Mutations in a minibinder against gamma-soluble NSF attachment protein

The starting design is a 66-residue minibinder that lays two helices across a mostly helical surface of gamma-soluble NSF attachment protein from flowering plants (Mesangiospermae). All structures and effects on binding described here are computed, not measured.

Target sequence: MPSTANARSILCIQAYLSAIVIYLYAHDFQQAQKCYNDCSEVQAFLNSDQNRCATKLLSAYEEGDTEEVKRIGQSSAFNHLDHVVIRLARKLPTGDLQAINKDAAADDGEEALDEDDLT

Starting design: SELEDDVLITLLVRKFGRQSREIRKANGGQKSPDAVAALVAKTLREAAAEAKILAPKLEAKRARNN

The predicted pose of the binder on its target:
Amino acid sequence: MPSTANARSILCIQAYLSAIVIYLYAHDFQQAQKCYNDCSEVQAFLNSDQNRCATKLLSAYEEGDTEEVKRIGQSSAFNHLDHVVIRLARKLPTGDLQAINKDAAADDGEEALDEDDLT
Amino acid sequence: SELEDDVLITLLVRKFGRQSREIRKANGGQKSPDAVAALVAKTLREAAAEAKILAPKLEAKRARNN
Repeated sequence: MPSTANARSILCIQAYLSAIVIYLYAHDFQQAQKCYNDCSEVQAFLNSDQNRCATKLLSAYEEGDTEEVKRIGQSSAFNHLDHVVIRLARKLPTGDLQAINKDAAADDGEEALDEDDLT
Repeated sequence: SELEDDVLITLLVRKFGRQSREIRKANGGQKSPDAVAALVAKTLREAAAEAKILAPKLEAKRARNN
């Protein structure tokens, strides 16, 4: 009895982990934490390897443990995600973790980063 | 290519951040698992399509400057 609810839960768990990675790459630790808290209300996520991975990753960010973030981002925990998200995870962390936490609150200038930033 | 990947990543991060903030303003957050999954998939598709268009233009601009 393979349930569509079980398959949907797996896809939702993968989407939450993907969103956390995207937020961390964007230097928005607060939104990554909120996303993690939201997915903790999903029972299937609480029993998953993805939950354990997200917990360790967010803890490493809080502690500023750059080497632990790198180690987790290169782990096989992300192998089921979209290949672009896997590449994002392997690039973590981008920049100084303590500066990243402060800069996430000052994102007002992002619209000025459009095509000029890409040159 | 590395440039296309860099452009894709930049666009993805911007699109996801902007669209998730708009949803949060409207509804106080992204609590639905379906909404999170849809947003990730949507922003990936948009960023990939735009990166395919934008990356060659950036390469051509760099070649002219060199």

On the binder's first helix, Leu8, Ile9, Leu12, Val13 and Phe16 cover a patch formed by target Ala19, Ile22, Tyr23, Tyr25, Ala26, Val84 and Leu88. On the second, Pro33, Val36, Val40 and Leu44 follow a strip from target Tyr16 to Val84. Binder Asp5 and Asp34 form salt bridges with target Arg87 and Arg8, respectively. Each design below is made from the current lead, initially this sequence.

1. Q: Does the p.Val13Lys design lose affinity for the target? A: Yes, it is predicted to. Val13, on the first helix, rests against target Tyr25 and Ala26, whereas lysine keeps only Ala26. A long, charged side chain probably suits this nonpolar spot poorly, despite added contacts on the binder's second helix.

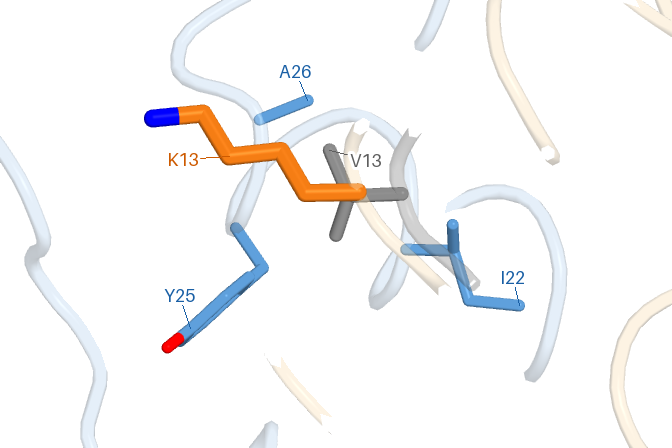
The p.Val13Lys site with target Ile22, Tyr25 and Ala26, showing the old side chain in gray, the new one in orange and target residues in blue. These views use one predicted model apiece and draw its polar contacts as dashes; only those that persist from model to model count as bonds in the text.

2. Q: Compare p.Leu8Trp with the current lead: which binds more tightly? A: The current lead, in the prediction. Both side chains meet target Val84 from the first helix, so the larger ring finds no new partner. Binder Val40 loses target Ala19 while other contacts appear, suggesting that the bulk disturbs the fit.

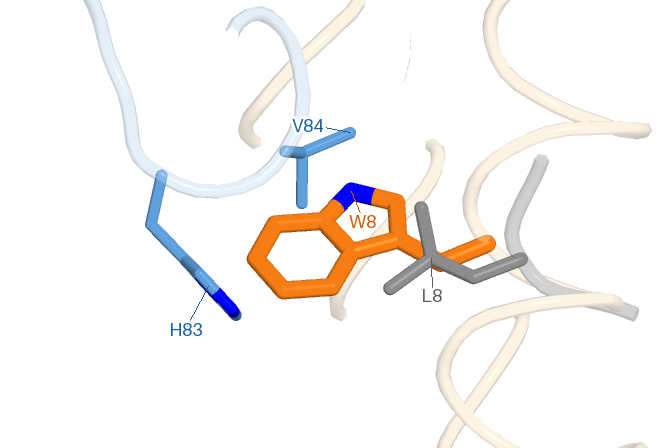
The p.Leu8Trp site beside target His83 and Val84.

3. Q: If you try p.Phe16His, what outcome would you anticipate? A: An improvement in predicted binding, and this design becomes the current lead. Histidine touches the same target Ala19, Ile22 and Tyr23 as phenylalanine, so local contacts do not explain the gain. A new salt bridge from binder Asp6 to target Lys91 may contribute.

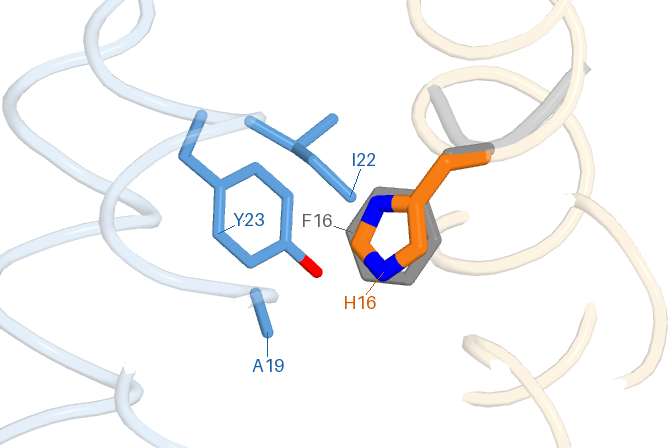
The p.Phe16His site with target Ala19, Ile22 and Tyr23.

4. Q: Does p.Val13Tyr weaken binding? A: Yes, predicted binding falls sharply. Valine sits against target Tyr25 and Ala26, but with tyrosine the binder cannot be placed reliably. Together with the lysine result, this suggests a site suited to a small nonpolar residue.

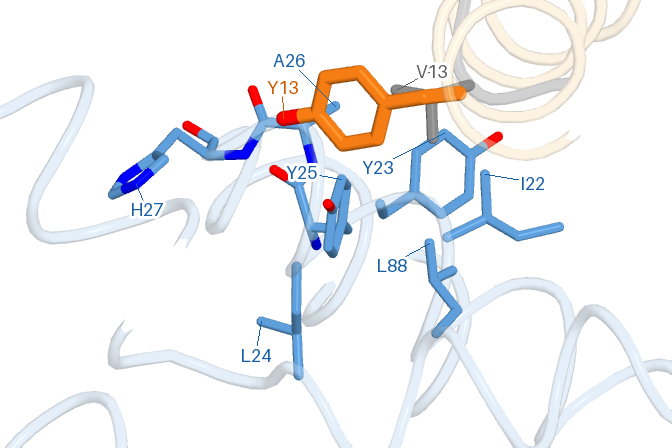
The p.Val13Tyr design laid onto the earlier pose, near target Ile22, Tyr25, Ala26 and Leu88.

5. Q: Does p.Ala41Phe cost the binder affinity? A: No, it brings a large predicted gain and is carried forward. Ala41, on the second helix, has no stable partner, while phenylalanine reaches target Leu11 and Ala15. The binder also shifts, adding hydrogen bonds from its Asp5 to target His83 and its Lys31 to target Tyr23, and bringing its Ile9 against target Val84. Either the new hydrophobic packing or the altered seating could account for the gain.

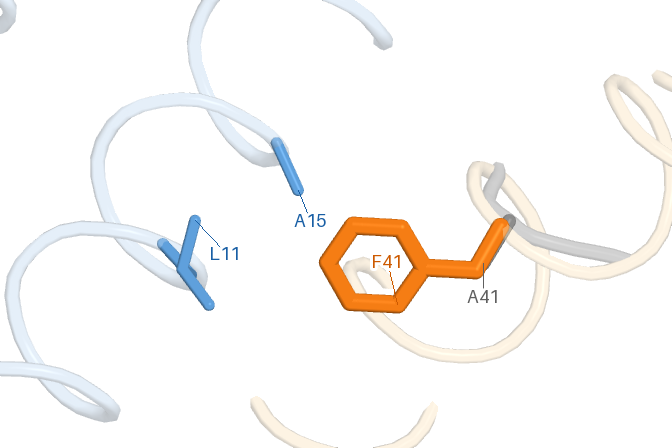
The p.Ala41Phe site with target Leu11 and Ala15, the old binder laid onto the new pose.

6. Q: Which binds more tightly, p.Arg21Trp or the current lead? A: The current lead, by a wide computed margin. Neither residue at this first-helix position holds a steady target contact, so the cause is unclear. The binder moves, separating its Ile9, Pro33 and Val36 from target Val84, Glu41 and Cys39, respectively, which points to an indirect effect.

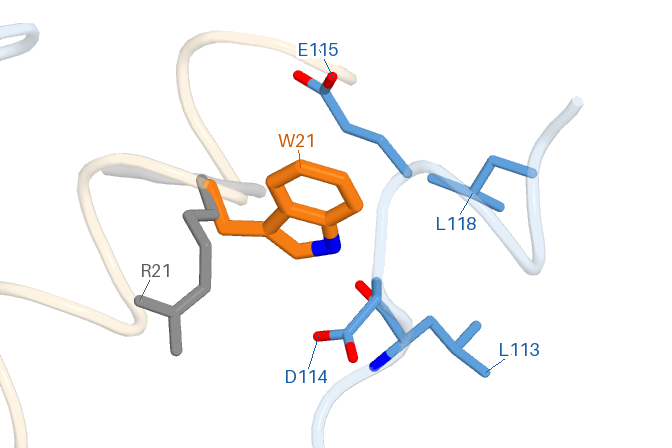
The p.Arg21Trp site with target Leu113, Asp114, Glu115 and Leu118, the old binder laid onto the new pose.

7. Q: What would you expect from p.Arg14Lys? A: Essentially no change in predicted binding, so the current lead stays. Arg14, on the first helix, has no consistent partner. Lysine keeps the positive charge and touches Leu113 in the target's tail, to no evident benefit.

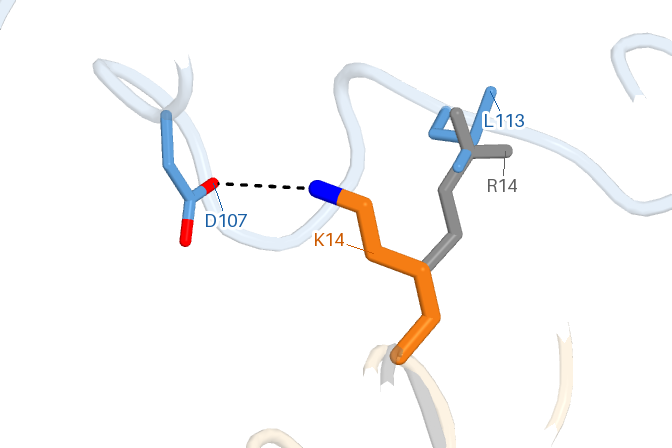
The p.Arg14Lys site with target Asp107 and Leu113, the old binder laid onto the new pose.

8. Q: Does p.Leu12Met weaken binding? A: Yes, the predicted loss is large. Both residues contact target Ile22 from the first helix, but the binder settles differently. Some contacts form, while its Asp5 loses the hydrogen bond to target His83 and its Asp6 loses a salt bridge to target Arg87. Branched leucine may position the helix in a way that flexible methionine cannot.

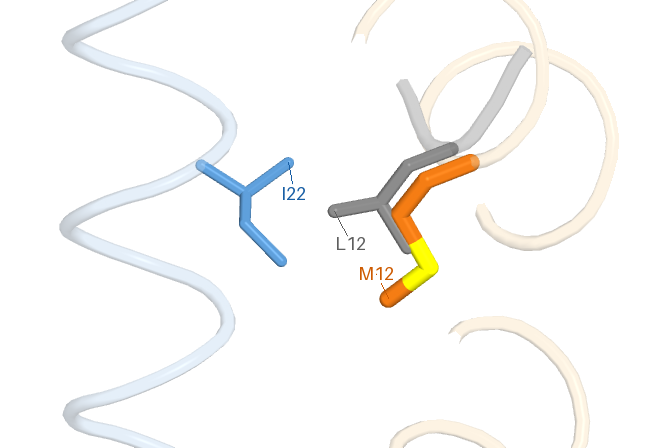
The p.Leu12Met site with target Ile22, the old binder laid onto the new pose.

9. Q: Does the p.Val36Leu design lose affinity? A: Yes, modelled affinity drops. Val36, on the second helix, nestles among target Tyr16, Cys35 and Cys39, while leucine retains only Cys35. Both are hydrophobic, so valine's compact shape is probably what matters.

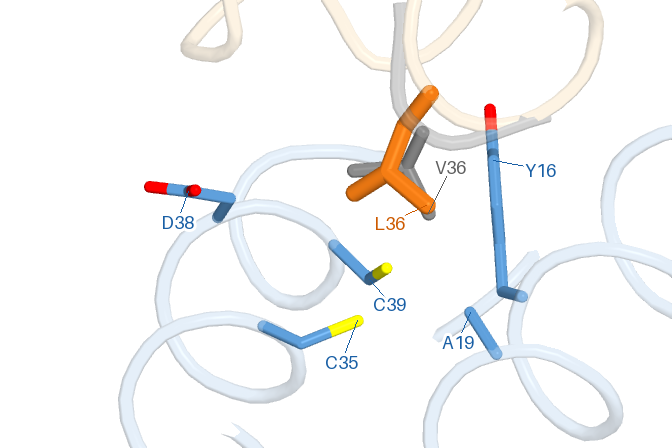
The p.Val36Leu site with target Tyr16, Cys35 and Cys39 among its neighbours.

10. Q: Compare p.Ile9Arg with the current lead: which binds more tightly? A: The current lead is predicted to, by far. Ile9, on the first helix, lies against target Tyr25, Val84, Arg87 and Leu88. The arginine design has no dependable placement. Repulsion from target Arg87 and nearby Lys91 is a plausible cause.

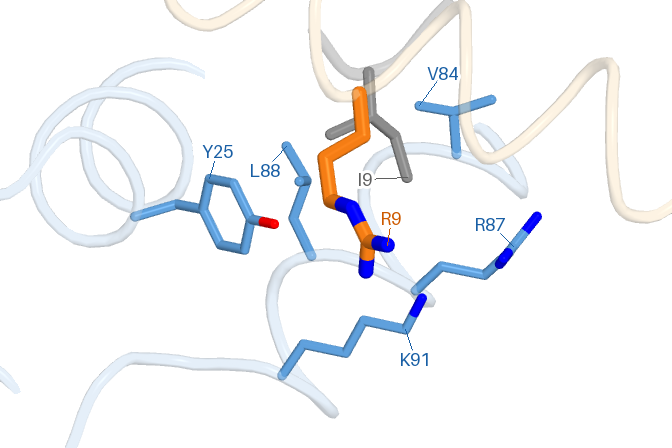
The p.Ile9Arg design laid onto the earlier pose, with target Tyr25, Val84, Arg87, Leu88 and Lys91.

11. Q: If you try p.Phe41Thr, what should happen to binding? A: Essentially no change is predicted, and Phe41 stays. Threonine gives up the contacts with target Leu11 and Ala15, and binder Ile9 loses target Val84 and Arg87. The ring's packing alone therefore seems insufficient to explain the earlier gain over alanine.

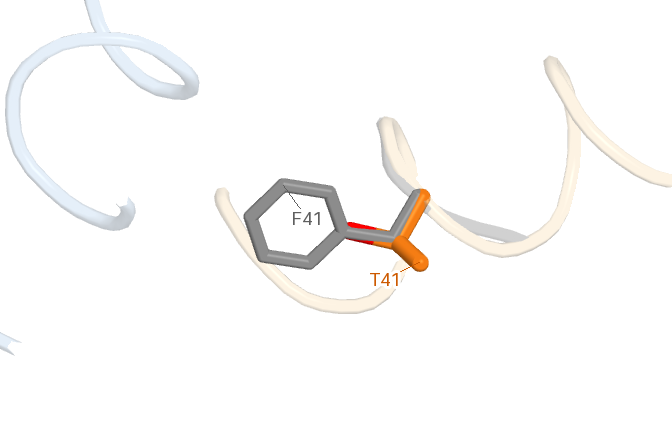
The p.Phe41Thr site, the old binder laid onto the new pose, with no target residue close enough to draw.

12. Q: Does p.Ile9Val weaken binding? A: No, computed binding looks unaffected, and Ile9 is retained. The shorter valine loses target Tyr25 but keeps Val84, Arg87 and Leu88. As the pose shifts, binder Val13 also reaches target Leu88, which may compensate.

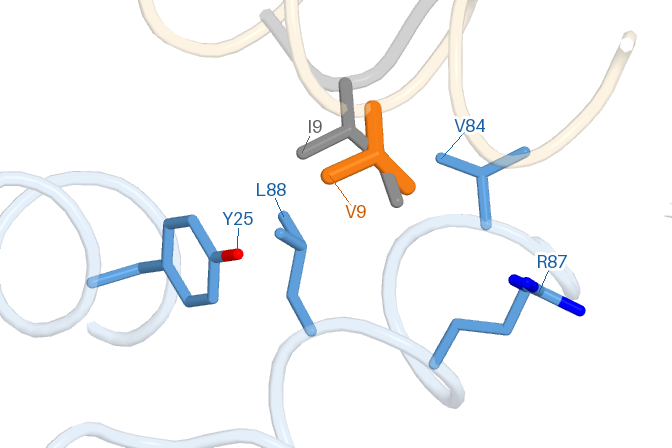
The p.Ile9Val site with target Tyr25, Val84, Arg87 and Leu88.

13. Q: Does the p.Leu12Tyr design lose affinity? A: Yes, a great deal in the prediction. Tyrosine keeps target Ile22 and adds Tyr23, but the binder shifts. As with methionine, binder Asp5, Asp6 and Ile9 lose their respective links to target His83, Arg87 and Val84. The repeated pattern suggests that Leu12 helps set how the first helix sits.

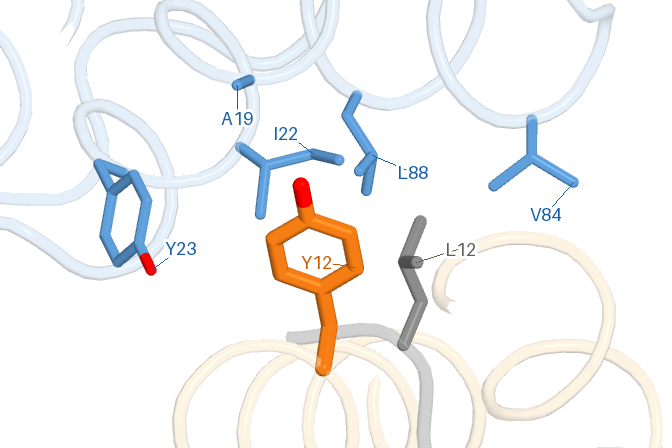
The p.Leu12Tyr site with target Ala19, Ile22, Tyr23, Val84 and Leu88.

14. Q: Which binds more tightly, p.Lys31Ile or the current lead? A: The p.Lys31Ile design is predicted to, and it becomes the current lead. This residue in the binder's loop trades a hydrogen bond to target Tyr23 for packing against target Asp38, and the pose shifts. Isoleucine cannot pair with that charge, so the benefit may come from shape or repositioning.

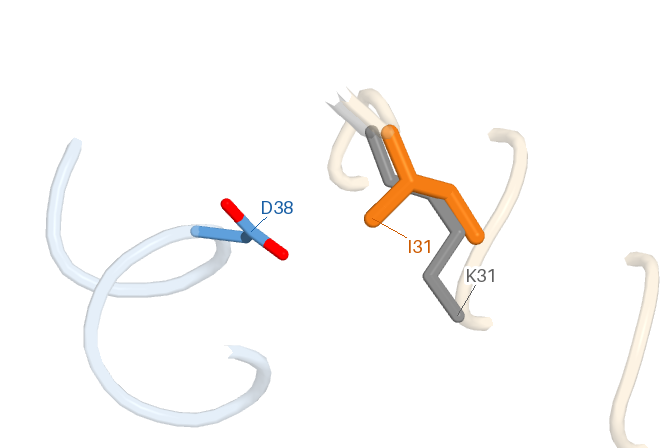
The p.Lys31Ile site with target Asp38, the old binder laid onto the new pose.

15. Q: What would you anticipate from p.His16Phe? A: Essentially no change in modelled binding, so His16 remains. Either ring contacts target Ala19, Ile22 and Tyr23, although binder Ile31 now loses target Asp38. Histidine's earlier advantage apparently depends on the rest of the binder.

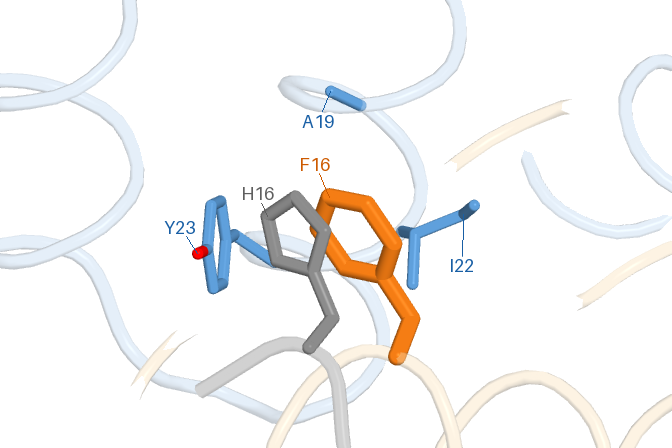
The p.His16Phe site with target Ala19, Ile22 and Tyr23.

16. Q: Does p.Ile9Ser weaken binding? A: No, predicted binding is about the same, and the current lead stands. Here Ile9 rests on target Tyr25 and Leu88, while serine only grazes target Val84, Arg87 and Leu88. A new salt bridge from binder Glu2 to target Arg87, and contact between binder Val13 and target Leu88, may offset the lost packing.

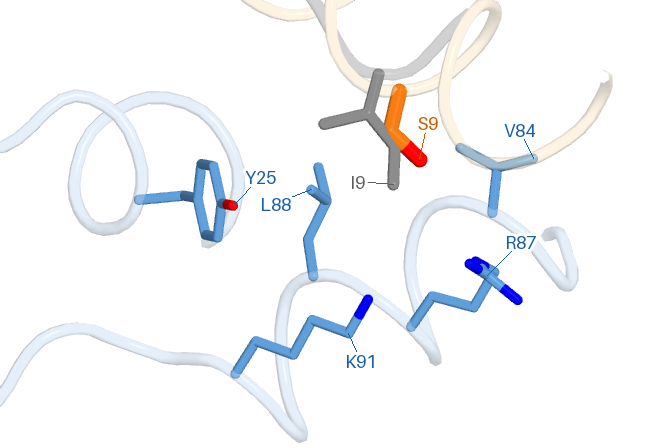
The p.Ile9Ser site with target Tyr25, Val84, Arg87, Leu88 and Lys91.

17. Q: Does the p.Ile9Gln design lose affinity? A: No, predicted affinity is preserved, though the mutation is not carried forward. Glutamine still lies against target Leu88 and replaces the packing on target Tyr25 with a hydrogen bond. The site appears to accept uncharged polar residues as well as hydrophobic ones.

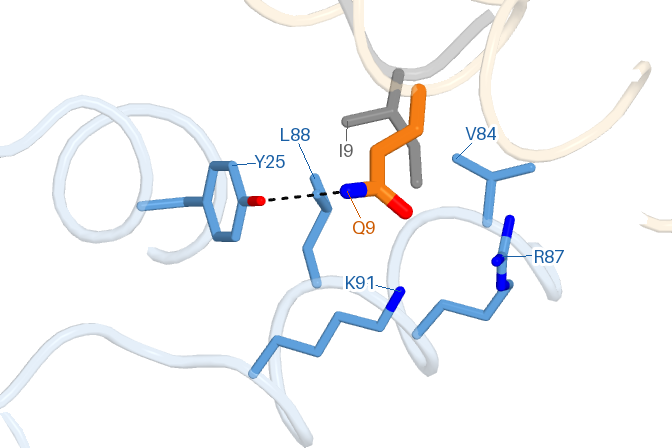
The p.Ile9Gln site with target Tyr25, Val84, Arg87, Leu88 and Lys91.

18. Q: Compare p.Ala63Val with the current lead: which binds more tightly? A: Neither; they look equivalent in the prediction, and Ala63 stays. Near the end of the second helix, neither side chain makes lasting contact with the target, which probably explains the indifference.

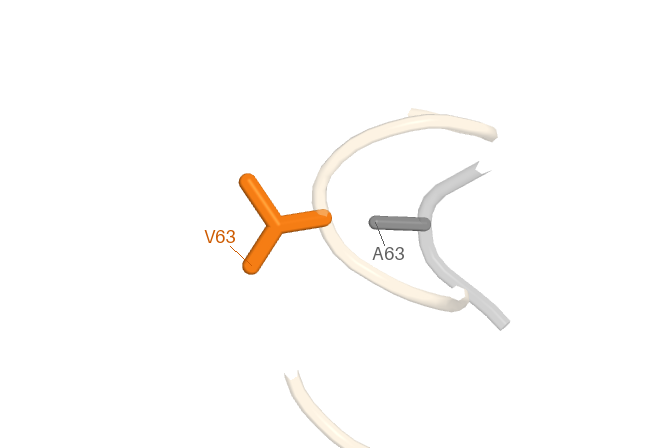
The p.Ala63Val site, the old binder laid onto the new pose, with no target residue close enough to draw.

The best design overall is design 14, p.Phe16His/p.Lys31Ile/p.Ala41Phe. Its predicted binding is far better than that of the starting design, and its interface is modelled with confidence.

Final design: SELEDDVLITLLVRKHGRQSREIRKANGGQISPDAVAALVFKTLREAAAEAKILAPKLEAKRARNN

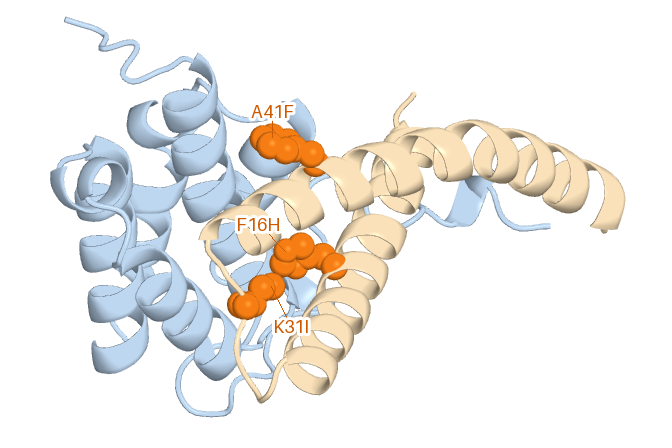
The whole final complex, with the target in pale blue, the binder in pale orange and the side chains that differ from the start as orange spheres.

The predictions favor a binder that matches this target's nonpolar surface closely in shape. Binder Leu8 on target Val84, Leu12 on target Ile22, Val13 on target Tyr25 and Ala26, and Val36 among target Tyr16, Cys35 and Cys39 appear to carry the interface. Every replacement tried for these leucines and valines is longer or bulkier, and fares worse. Around them, the final model has salt bridges from binder Asp5 and Asp6 to target Arg87, binder Arg21 to target Asp28, and binder Arg24 to target Asp38.

Other binder positions allow more choice. Position 16 takes histidine or phenylalanine in the final setting. At 41, phenylalanine is much preferred to alanine, though threonine does about as well as phenylalanine, and at loop position 31 isoleucine is preferred to lysine. Position 9 accepts isoleucine, valine, serine or glutamine, all uncharged, and conservative mutations at 14 and 63 make little difference. The predictions most strongly disfavor arginine at 9, methionine or tyrosine at 12, tyrosine at 13 and tryptophan at 21.